# Fitting a Helical Minibinder to a Sigma Factor

Exposed aromatic and aliphatic side chains give a binder something to grip, but at this site they lie among arginines, lysines and acidic residues. A partner has to cover the greasy surface while accommodating the charges around it. The target was a sigma-70 family RNA polymerase sigma factor from Levilactobacillus, possibly a single domain of it.

Target sequence: MGRKDKSRYEWLQEYLDLEERCRYLRWQIRKAKREEVRWTEGDLRNIRLNAKSRGSHVLDQLPPLQAELDYCESDRQELLELVDSFHGYEHDFLKMHYIEGMTLEDIADDPEFPYGIDWIRHKSAELHRTLDFLDQWEGRKLTFSKRFDTEIGDCIPLF

The starting binder had 64 residues and three helices: SREELIERIRELYEENYGSSSREFYRAAISFIEDKQEEGISLDEIFEAFNEFMAEMEEELEKRQ

Computed backbone of the complex, before any changes:
Amino acid sequence: MGRKDKSRYEWLQEYLDLEERCRYLRWQIRKAKREEVRWTEGDLRNIRLNAKSRGSHVLDQLPPLQAELDYCESDRQELLELVDSFHGYEHDFLKMHYIEGMTLEDIADDPEFPYGIDWIRHKSAELHRTLDFLDQWEGRKLTFSKRFDTEIGDCIPLF
Amino acid sequence: SREELIERIRELYEENYGSSSREFYRAAISFIEDKQEEGISLDEIFEAFNEFMAEMEEELEKRQ
């Protein structure tokens, strides 16, 4: 899981797909657990012994599925934390659009949201620029910190 | 002024040295939001960030 090919903005745009993947993985795990019980303790135990290794395929699937679910849930939580880092109506917009799936027009028409479509479009563009800038900054910060720590140690400022 | 903004960015960096990416994002976003409320444009904020980082990178290279 350690590498990302996508910007924070690209990941945010895919939040609902990520949530759906988490639900799919949970369904797969439930299915595998149900079949595991049938193969180990139920009617299918005898069939497994005679039918050679079909049950072992079911039993072998749980650890990889659980690991993949854990990674997907970690990514999902990271995106939620990113949205929570914003405040006020910026936070509300990000949540309504990317987490709840409302279109920009839906948000503009929502009586609880005090701004219209022009503000929303402008703010959306600003948030995109902010996320792209922070991705660039993070890459430079990591490179700078690594080099600084290696050559000077943690406690010695350059200035 | 640009100089004041860079000084604030230096403080942000020093307060978050060694922080995770997640912690830095939270602090940086809050900083950007605060400066926008003061009327500073995103362009000015980003330019000040880039200028600060260029100064730090240049100082590191001089120590080679």

All structures and mutation effects described here came from computational prediction, and none was measured.

## Round 1: F46M and L60Y

On binder helix 3, Phe46 rested against the target's Arg129 and Phe133, while Leu60 touched Phe144, Arg147, Phe148 and Leu158. Together, the mutations were expected to enhance affinity, and both entered the baseline, the best design so far.

Met46 kept Phe133, while Tyr60 met Arg147 and Ile152 and hydrogen-bonded to Glu151. A ring with a polar tip may suit this mixed surface, though neither mutation was tested alone.

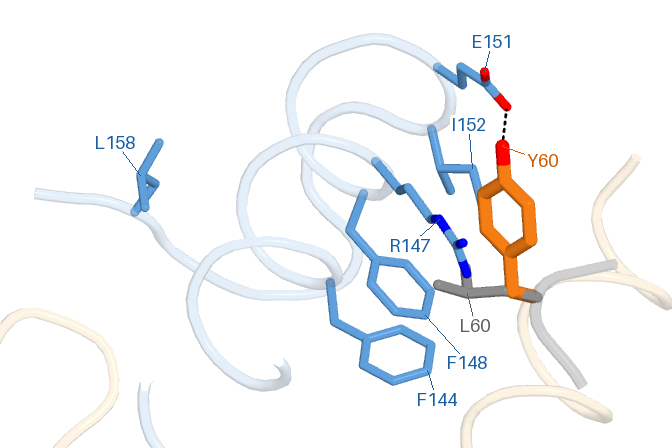
L60Y, with the old side chain gray, the new one orange, and target residues including Phe144, Arg147 and Glu151 blue. Only one of the repeated predictions is pictured each time, with dashes for its possible hydrogen bonds; some don't hold up in repeat predictions, and the text doesn't count them.

## Round 2: G18I and E57D

The binder's loop residue Gly18 had no lasting target contact, whereas Glu57 on helix 3 touched Phe144 and formed a salt bridge with Arg147. The pair was expected to reduce affinity and was dropped.

Ile18 grazed the target's Phe159, and Asp57 kept the old partners while adding Arg140. These contacts do not explain the loss.

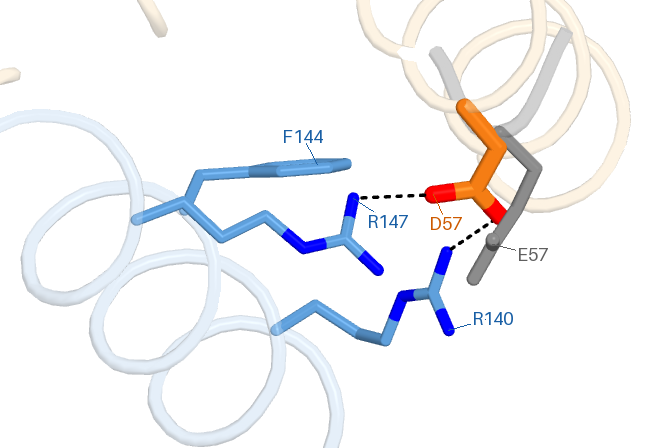
E57D beside the target's Arg140, Phe144 and Arg147.

## Round 3: Y60D

Aspartate replaced the binder's Tyr60, which contacted Arg147, Glu151 and Ile152. This was expected to reduce affinity sharply, so tyrosine stayed.

The variant could not be placed reliably on the target. A short acid probably covers this partly hydrophobic patch poorly and might repel Glu151.

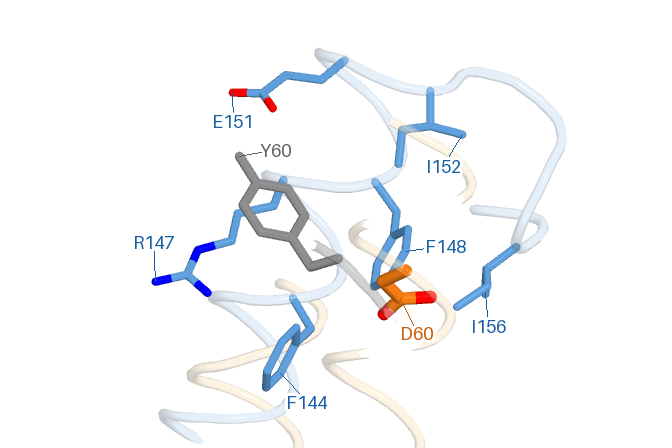
Y60D overlaid on the earlier pose, near the target's Phe144, Arg147 and Glu151.

## Round 4: F31V and R63F

Phe31 on binder helix 2 made no consistent target contact, and Arg63 on helix 3 touched Ile152. A large reduction in affinity was expected, and neither mutation was kept.

No dependable binding arrangement emerged. Losing Phe31 might have disturbed the binder's own fold, but either change could be responsible.

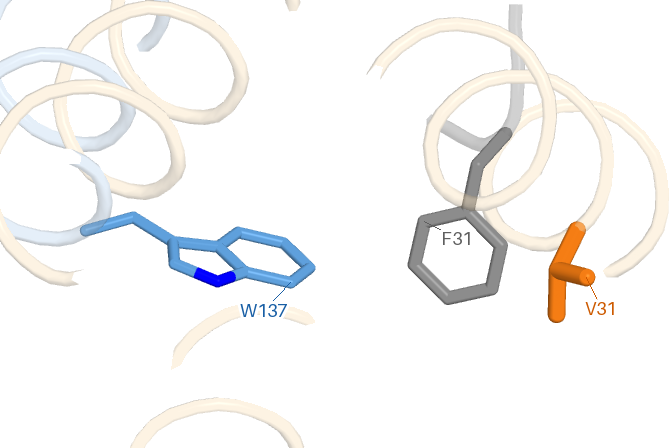
F31V overlaid on the earlier pose, with the target's Trp137.

## Round 5: Y17H and S21N

The binder's loop residue Tyr17 lay against Ser145 and Pro157, while Ser21 on helix 2 hydrogen-bonded to Glu138. Changing both was expected to reduce affinity greatly, and the baseline stood.

His17 bonded to the target backbone at Leu158 and Phe159, but Asn21 only brushed Arg8, Glu78 and Glu138. Losing serine's hydrogen bond may have outweighed the loop's gains.

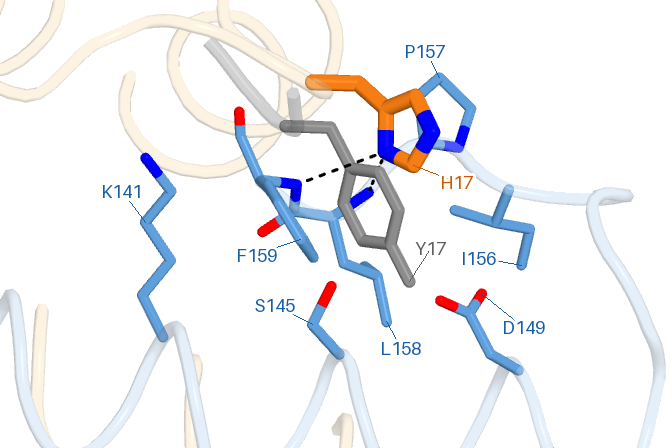
Y17H among the target's Ser145, Pro157, Leu158 and Phe159.

## Round 6: G18L and F24K

In the binder, Gly18 lacked a regular partner, while Phe24 on helix 2 sat against Trp137, Glu138 and Lys141. The combination was expected to reduce affinity steeply and was discarded.

Leu18 scarcely reached the target. Lys24 lost Trp137 and put its positive charge near the target's Lys141, a plausible source of repulsion.

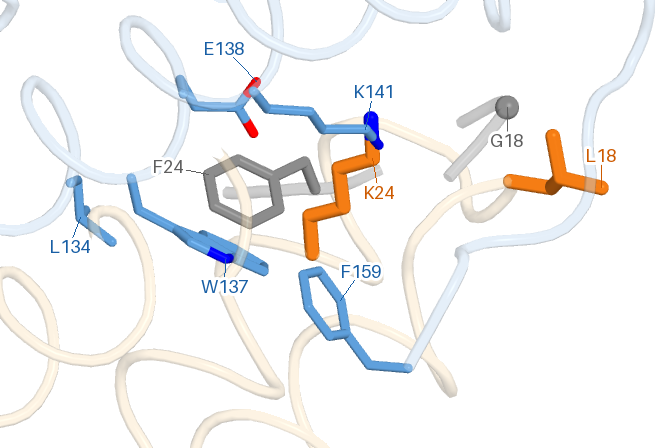
F24K and G18L with the target's Trp137, Glu138, Lys141 and Phe159.

## Round 7: R26K and L42F

Arg26 on binder helix 2 touched the target's Ser85, and Leu42 on helix 3 touched Arg129. Affinity was expected to fall, so both original residues remained.

Lys26 still met Ser85, and Phe42 reached Glu126 as well as Arg129. Contacts elsewhere came and went, leaving no clear cause.

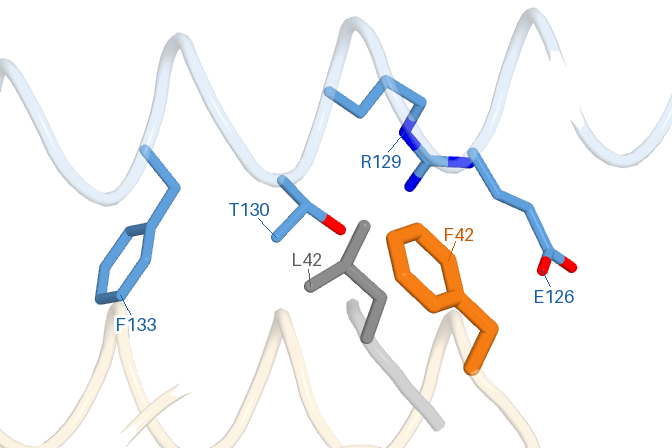
L42F near the target's Glu126, Arg129, Thr130 and Phe133.

## Round 8: I29Y and R63L

Ile29 on binder helix 2 nestled against Ser85, Phe86 and Leu134, and Arg63 contacted Ile152. These mutations were expected to reduce affinity substantially and were rejected.

Leu63 retained Ile152. Tyr29 left Ser85 and extended to the target's Leu127, Thr130 and Leu131, while binder helix 1 lost contacts with Trp137. The larger ring may have changed how the helices sat.

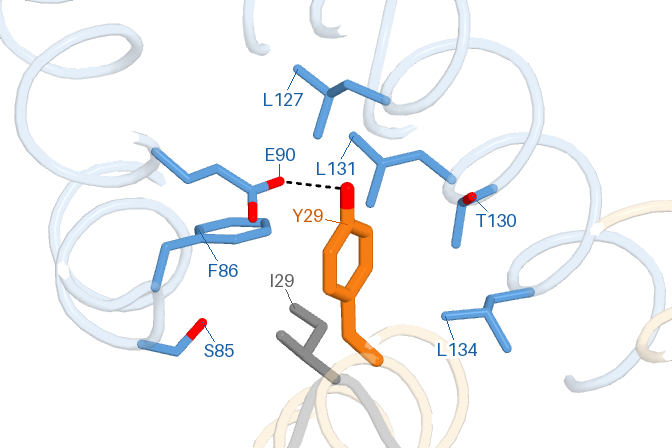
I29Y amid the target's Phe86, Leu127, Thr130, Leu131 and Leu134.

## Round 9: F24W and R26N

The binder's Phe24 touched Trp137, Glu138 and Lys141, and its Arg26 touched Ser85. Replacing them was expected to reduce affinity, leaving the baseline unchanged.

Trp24 held only Trp137, Asn26 stayed on Ser85, and the binder shifted position. Tryptophan's bulk could have driven that shift, although its effect was not isolated.

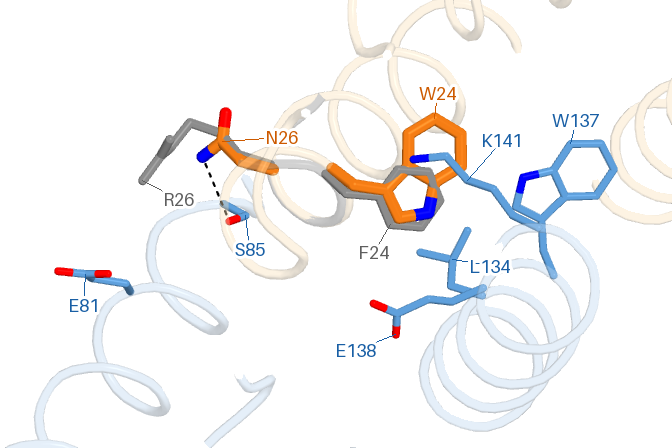
F24W and R26N with the target's Ser85, Trp137, Glu138 and Lys141.

## Round 10: E33Q

Glu33 on binder helix 2 leaned on the target's Phe86 and hydrogen-bonded to the backbone and side chain of His87. Glutamine was expected to enhance affinity and joined the baseline.

Gln33 preserved those interactions and also settled against His87. In the starting design, Glu33 had been close to the target's Glu90, so a neutral amide probably eased repulsion while keeping the hydrogen bonds.

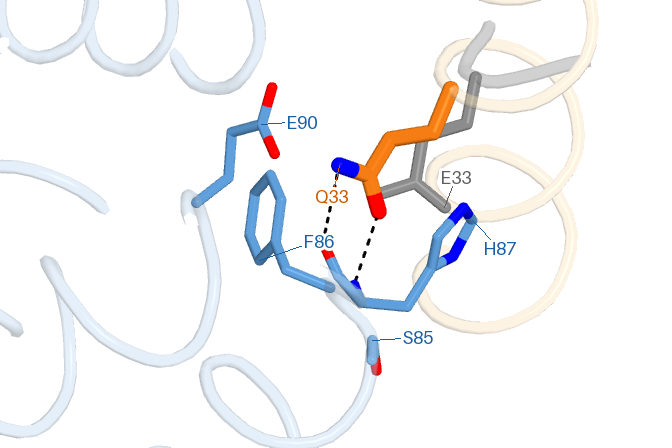
E33Q beside the target's Ser85, Phe86, His87 and Glu90.

## Round 11: Y25M

Tyr25 on binder helix 2 touched the target's Leu82 and Leu134 within a hydrogen-bond network that included Arg8, Asp135 and Glu138. Methionine was expected to leave affinity about the same and was not adopted.

Met25 simply lay against the target's Arg8 and Leu134. Tyrosine's hydrogen bonds may bring little net benefit, since polar groups must give up water to form them.

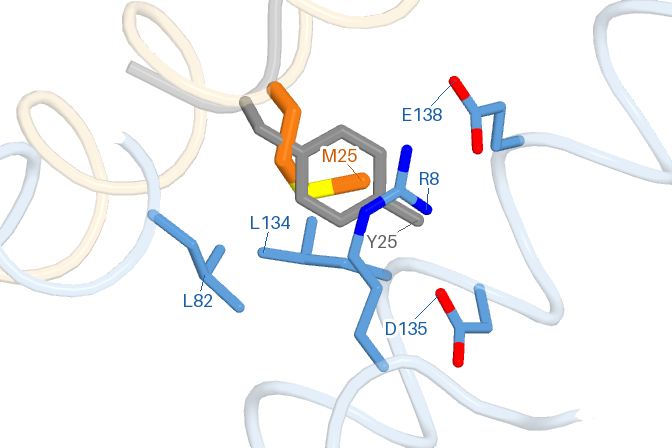
Y25M with the target's Arg8, Leu82, Leu134, Asp135 and Glu138.

## Round 12: Y13M

Tyr13 on binder helix 1 contacted the target's Lys141. Little change in affinity was expected, and tyrosine remained.

Met13 added Trp137 and Phe159, but helix 2 lost some contacts with Leu134 and Glu126. The gains and losses may have cancelled.

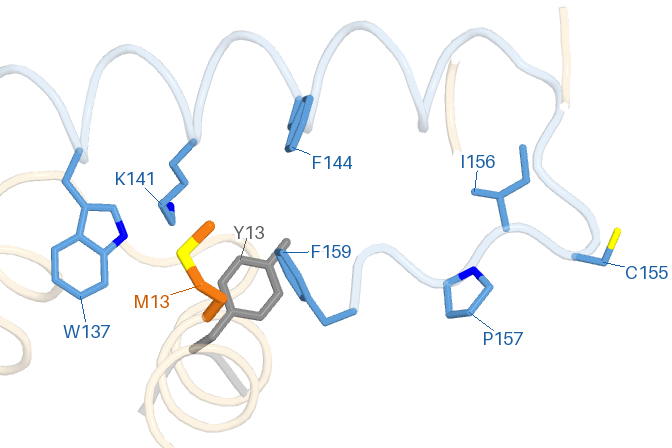
Y13M near the target's Trp137, Lys141 and Phe159.

## Round 13: F49M

Phe49 on binder helix 3 pressed against Phe133 and Trp137, with its backbone hydrogen-bonded to the latter. Affinity was expected to hold steady, and the baseline stayed.

Met49 reproduced these interactions, suggesting that a flexible hydrophobic chain could stand in for the ring.

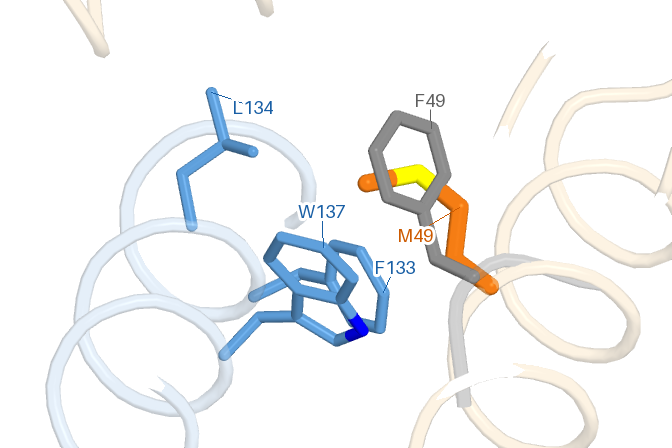
F49M against the target's Phe133, Leu134 and Trp137.

## Round 14: A54D

Ala54 on binder helix 3 only skimmed the target's Arg140. The mutation was expected to make no real difference to affinity and was set aside.

Asp54 formed a salt bridge with Arg140. Such pairs often add little where water competes for both charges, which may apply here.

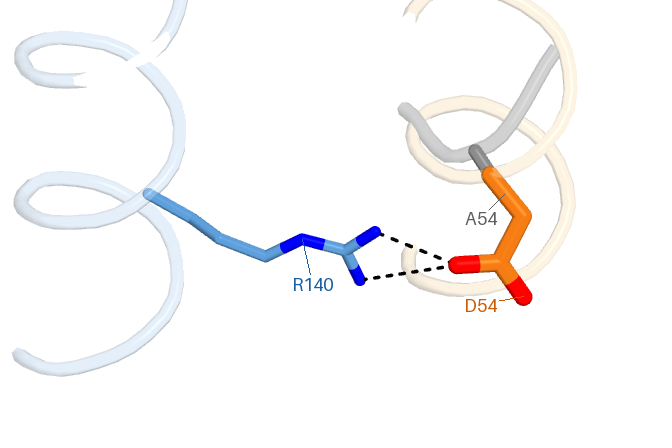
A54D beside the target's Arg140.

## Round 15: Y25M and M56L

The binder's Tyr25 held its network around the target's Arg8, Leu134 and Asp135, while Met56 on helix 3 touched Phe144. Expected affinity was essentially unchanged, and neither mutation was carried forward.

Met25 again met Arg8 and Leu134, and Leu56 kept Phe144. Hydrophobic contact seemed sufficient at both positions.

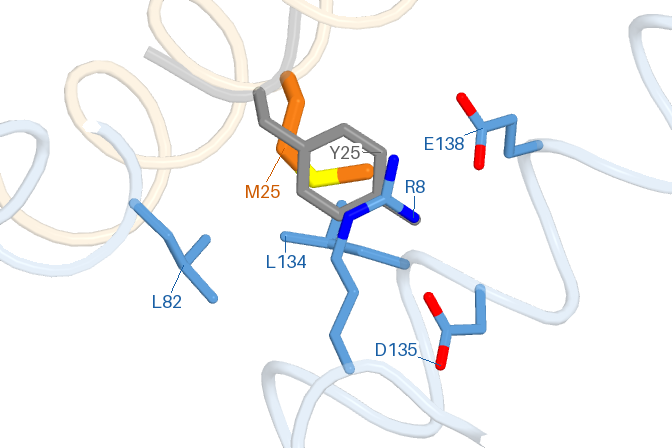
Y25M among the target's Arg8, Leu134, Asp135 and Glu138.

## Round 16: S21I

The binder's Ser21 now hydrogen-bonded to the target's Arg8 as well as Glu138. Isoleucine was expected to reduce affinity severely, so serine stayed.

Ile21 touched Glu138 and Ile152 but could not replace those bonds. Together with round 5, this suggested that the spot favors a small polar side chain.

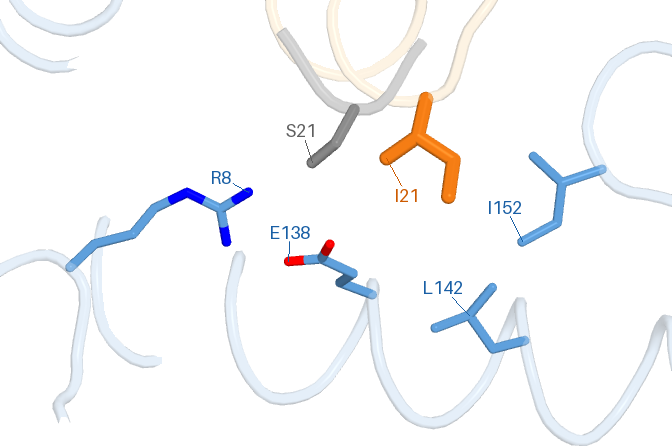
S21I with the target's Arg8, Glu138, Leu142 and Ile152.

## Round 17: F49M and E61F

On binder helix 3, Phe49 contacted Phe133 and Trp137, and Glu61 formed a salt bridge with Arg147. The pair was expected to leave affinity roughly level and was not retained.

Met49 kept its partners, while Phe61 lay along Arg147. That packing may have compensated for the lost charge pair.

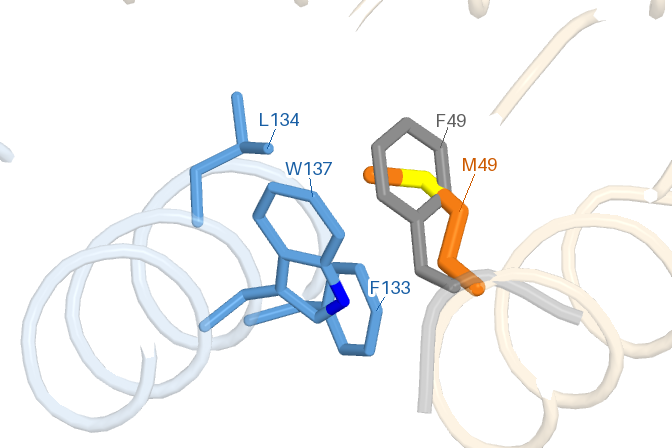
F49M beside the target's Phe133, Leu134 and Trp137.

## Round 18: A54D and Y60F

The binder's Ala54 grazed Arg140, and in this baseline Tyr60 touched Phe144, Phe148 and Thr150. No appreciable change in affinity was expected, and the baseline held.

Asp54 again paired with Arg140, while Phe60 contacted Phe144, Arg147, Phe148, Glu151 and Phe159. Since A54D alone had been neutral, tyrosine's hydroxyl appeared dispensable.

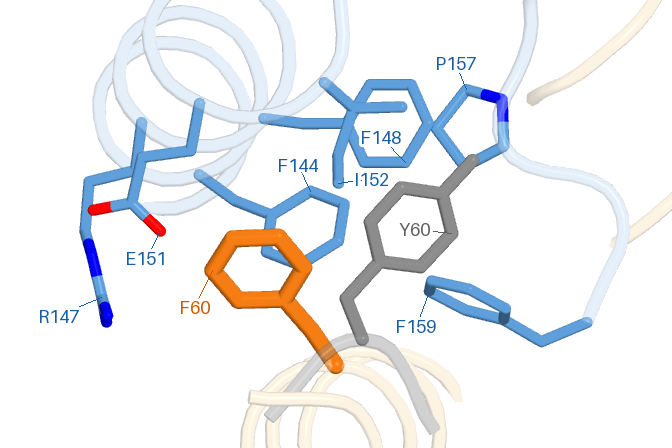
Y60F among the target's Phe144, Arg147, Phe148, Glu151 and Phe159.

## What this target wants

The best design came from round 10 and carried E33Q, F46M and L60Y. Together they were expected to enhance affinity greatly over the start, and the interface was predicted with confidence.

Final sequence: SREELIERIRELYEENYGSSSREFYRAAISFIQDKQEEGISLDEIMEAFNEFMAEMEEEYEKRQ

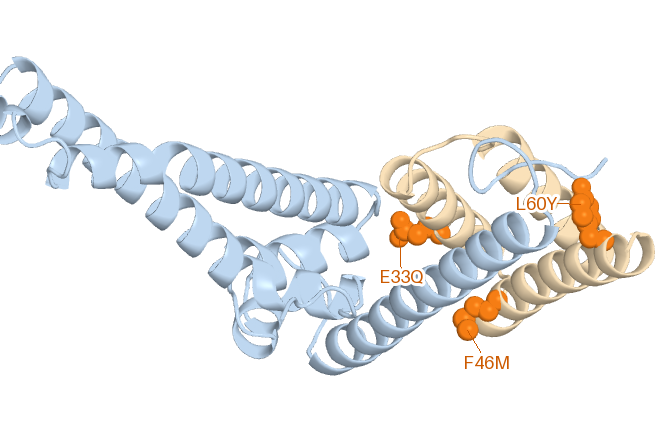
The final complex, with the target pale blue, the binder pale orange, and the side chains changed by E33Q, F46M and L60Y as orange spheres.

The predictions favored a hydrophobic face on binder helices 2 and 3. Ile29 met the target's Phe86 and Leu134, while Phe24, Met46 and Phe49 covered the Phe133 and Trp137 patch, and Met53, Met56 and Tyr60 gathered around Phe144. Methionine was tolerated at 25 and 49, leucine at 56 and phenylalanine at 60. Among the polar positions, the predictions favored a small serine at 21, facing Arg8 and Glu138, and a neutral glutamine at 33, facing His87.

They disfavored an acid at 60 and isoleucine at 21. Lysine or tryptophan at 24, tyrosine at 29 and bulky replacements for Gly18 also looked risky, although each was tried only alongside another mutation.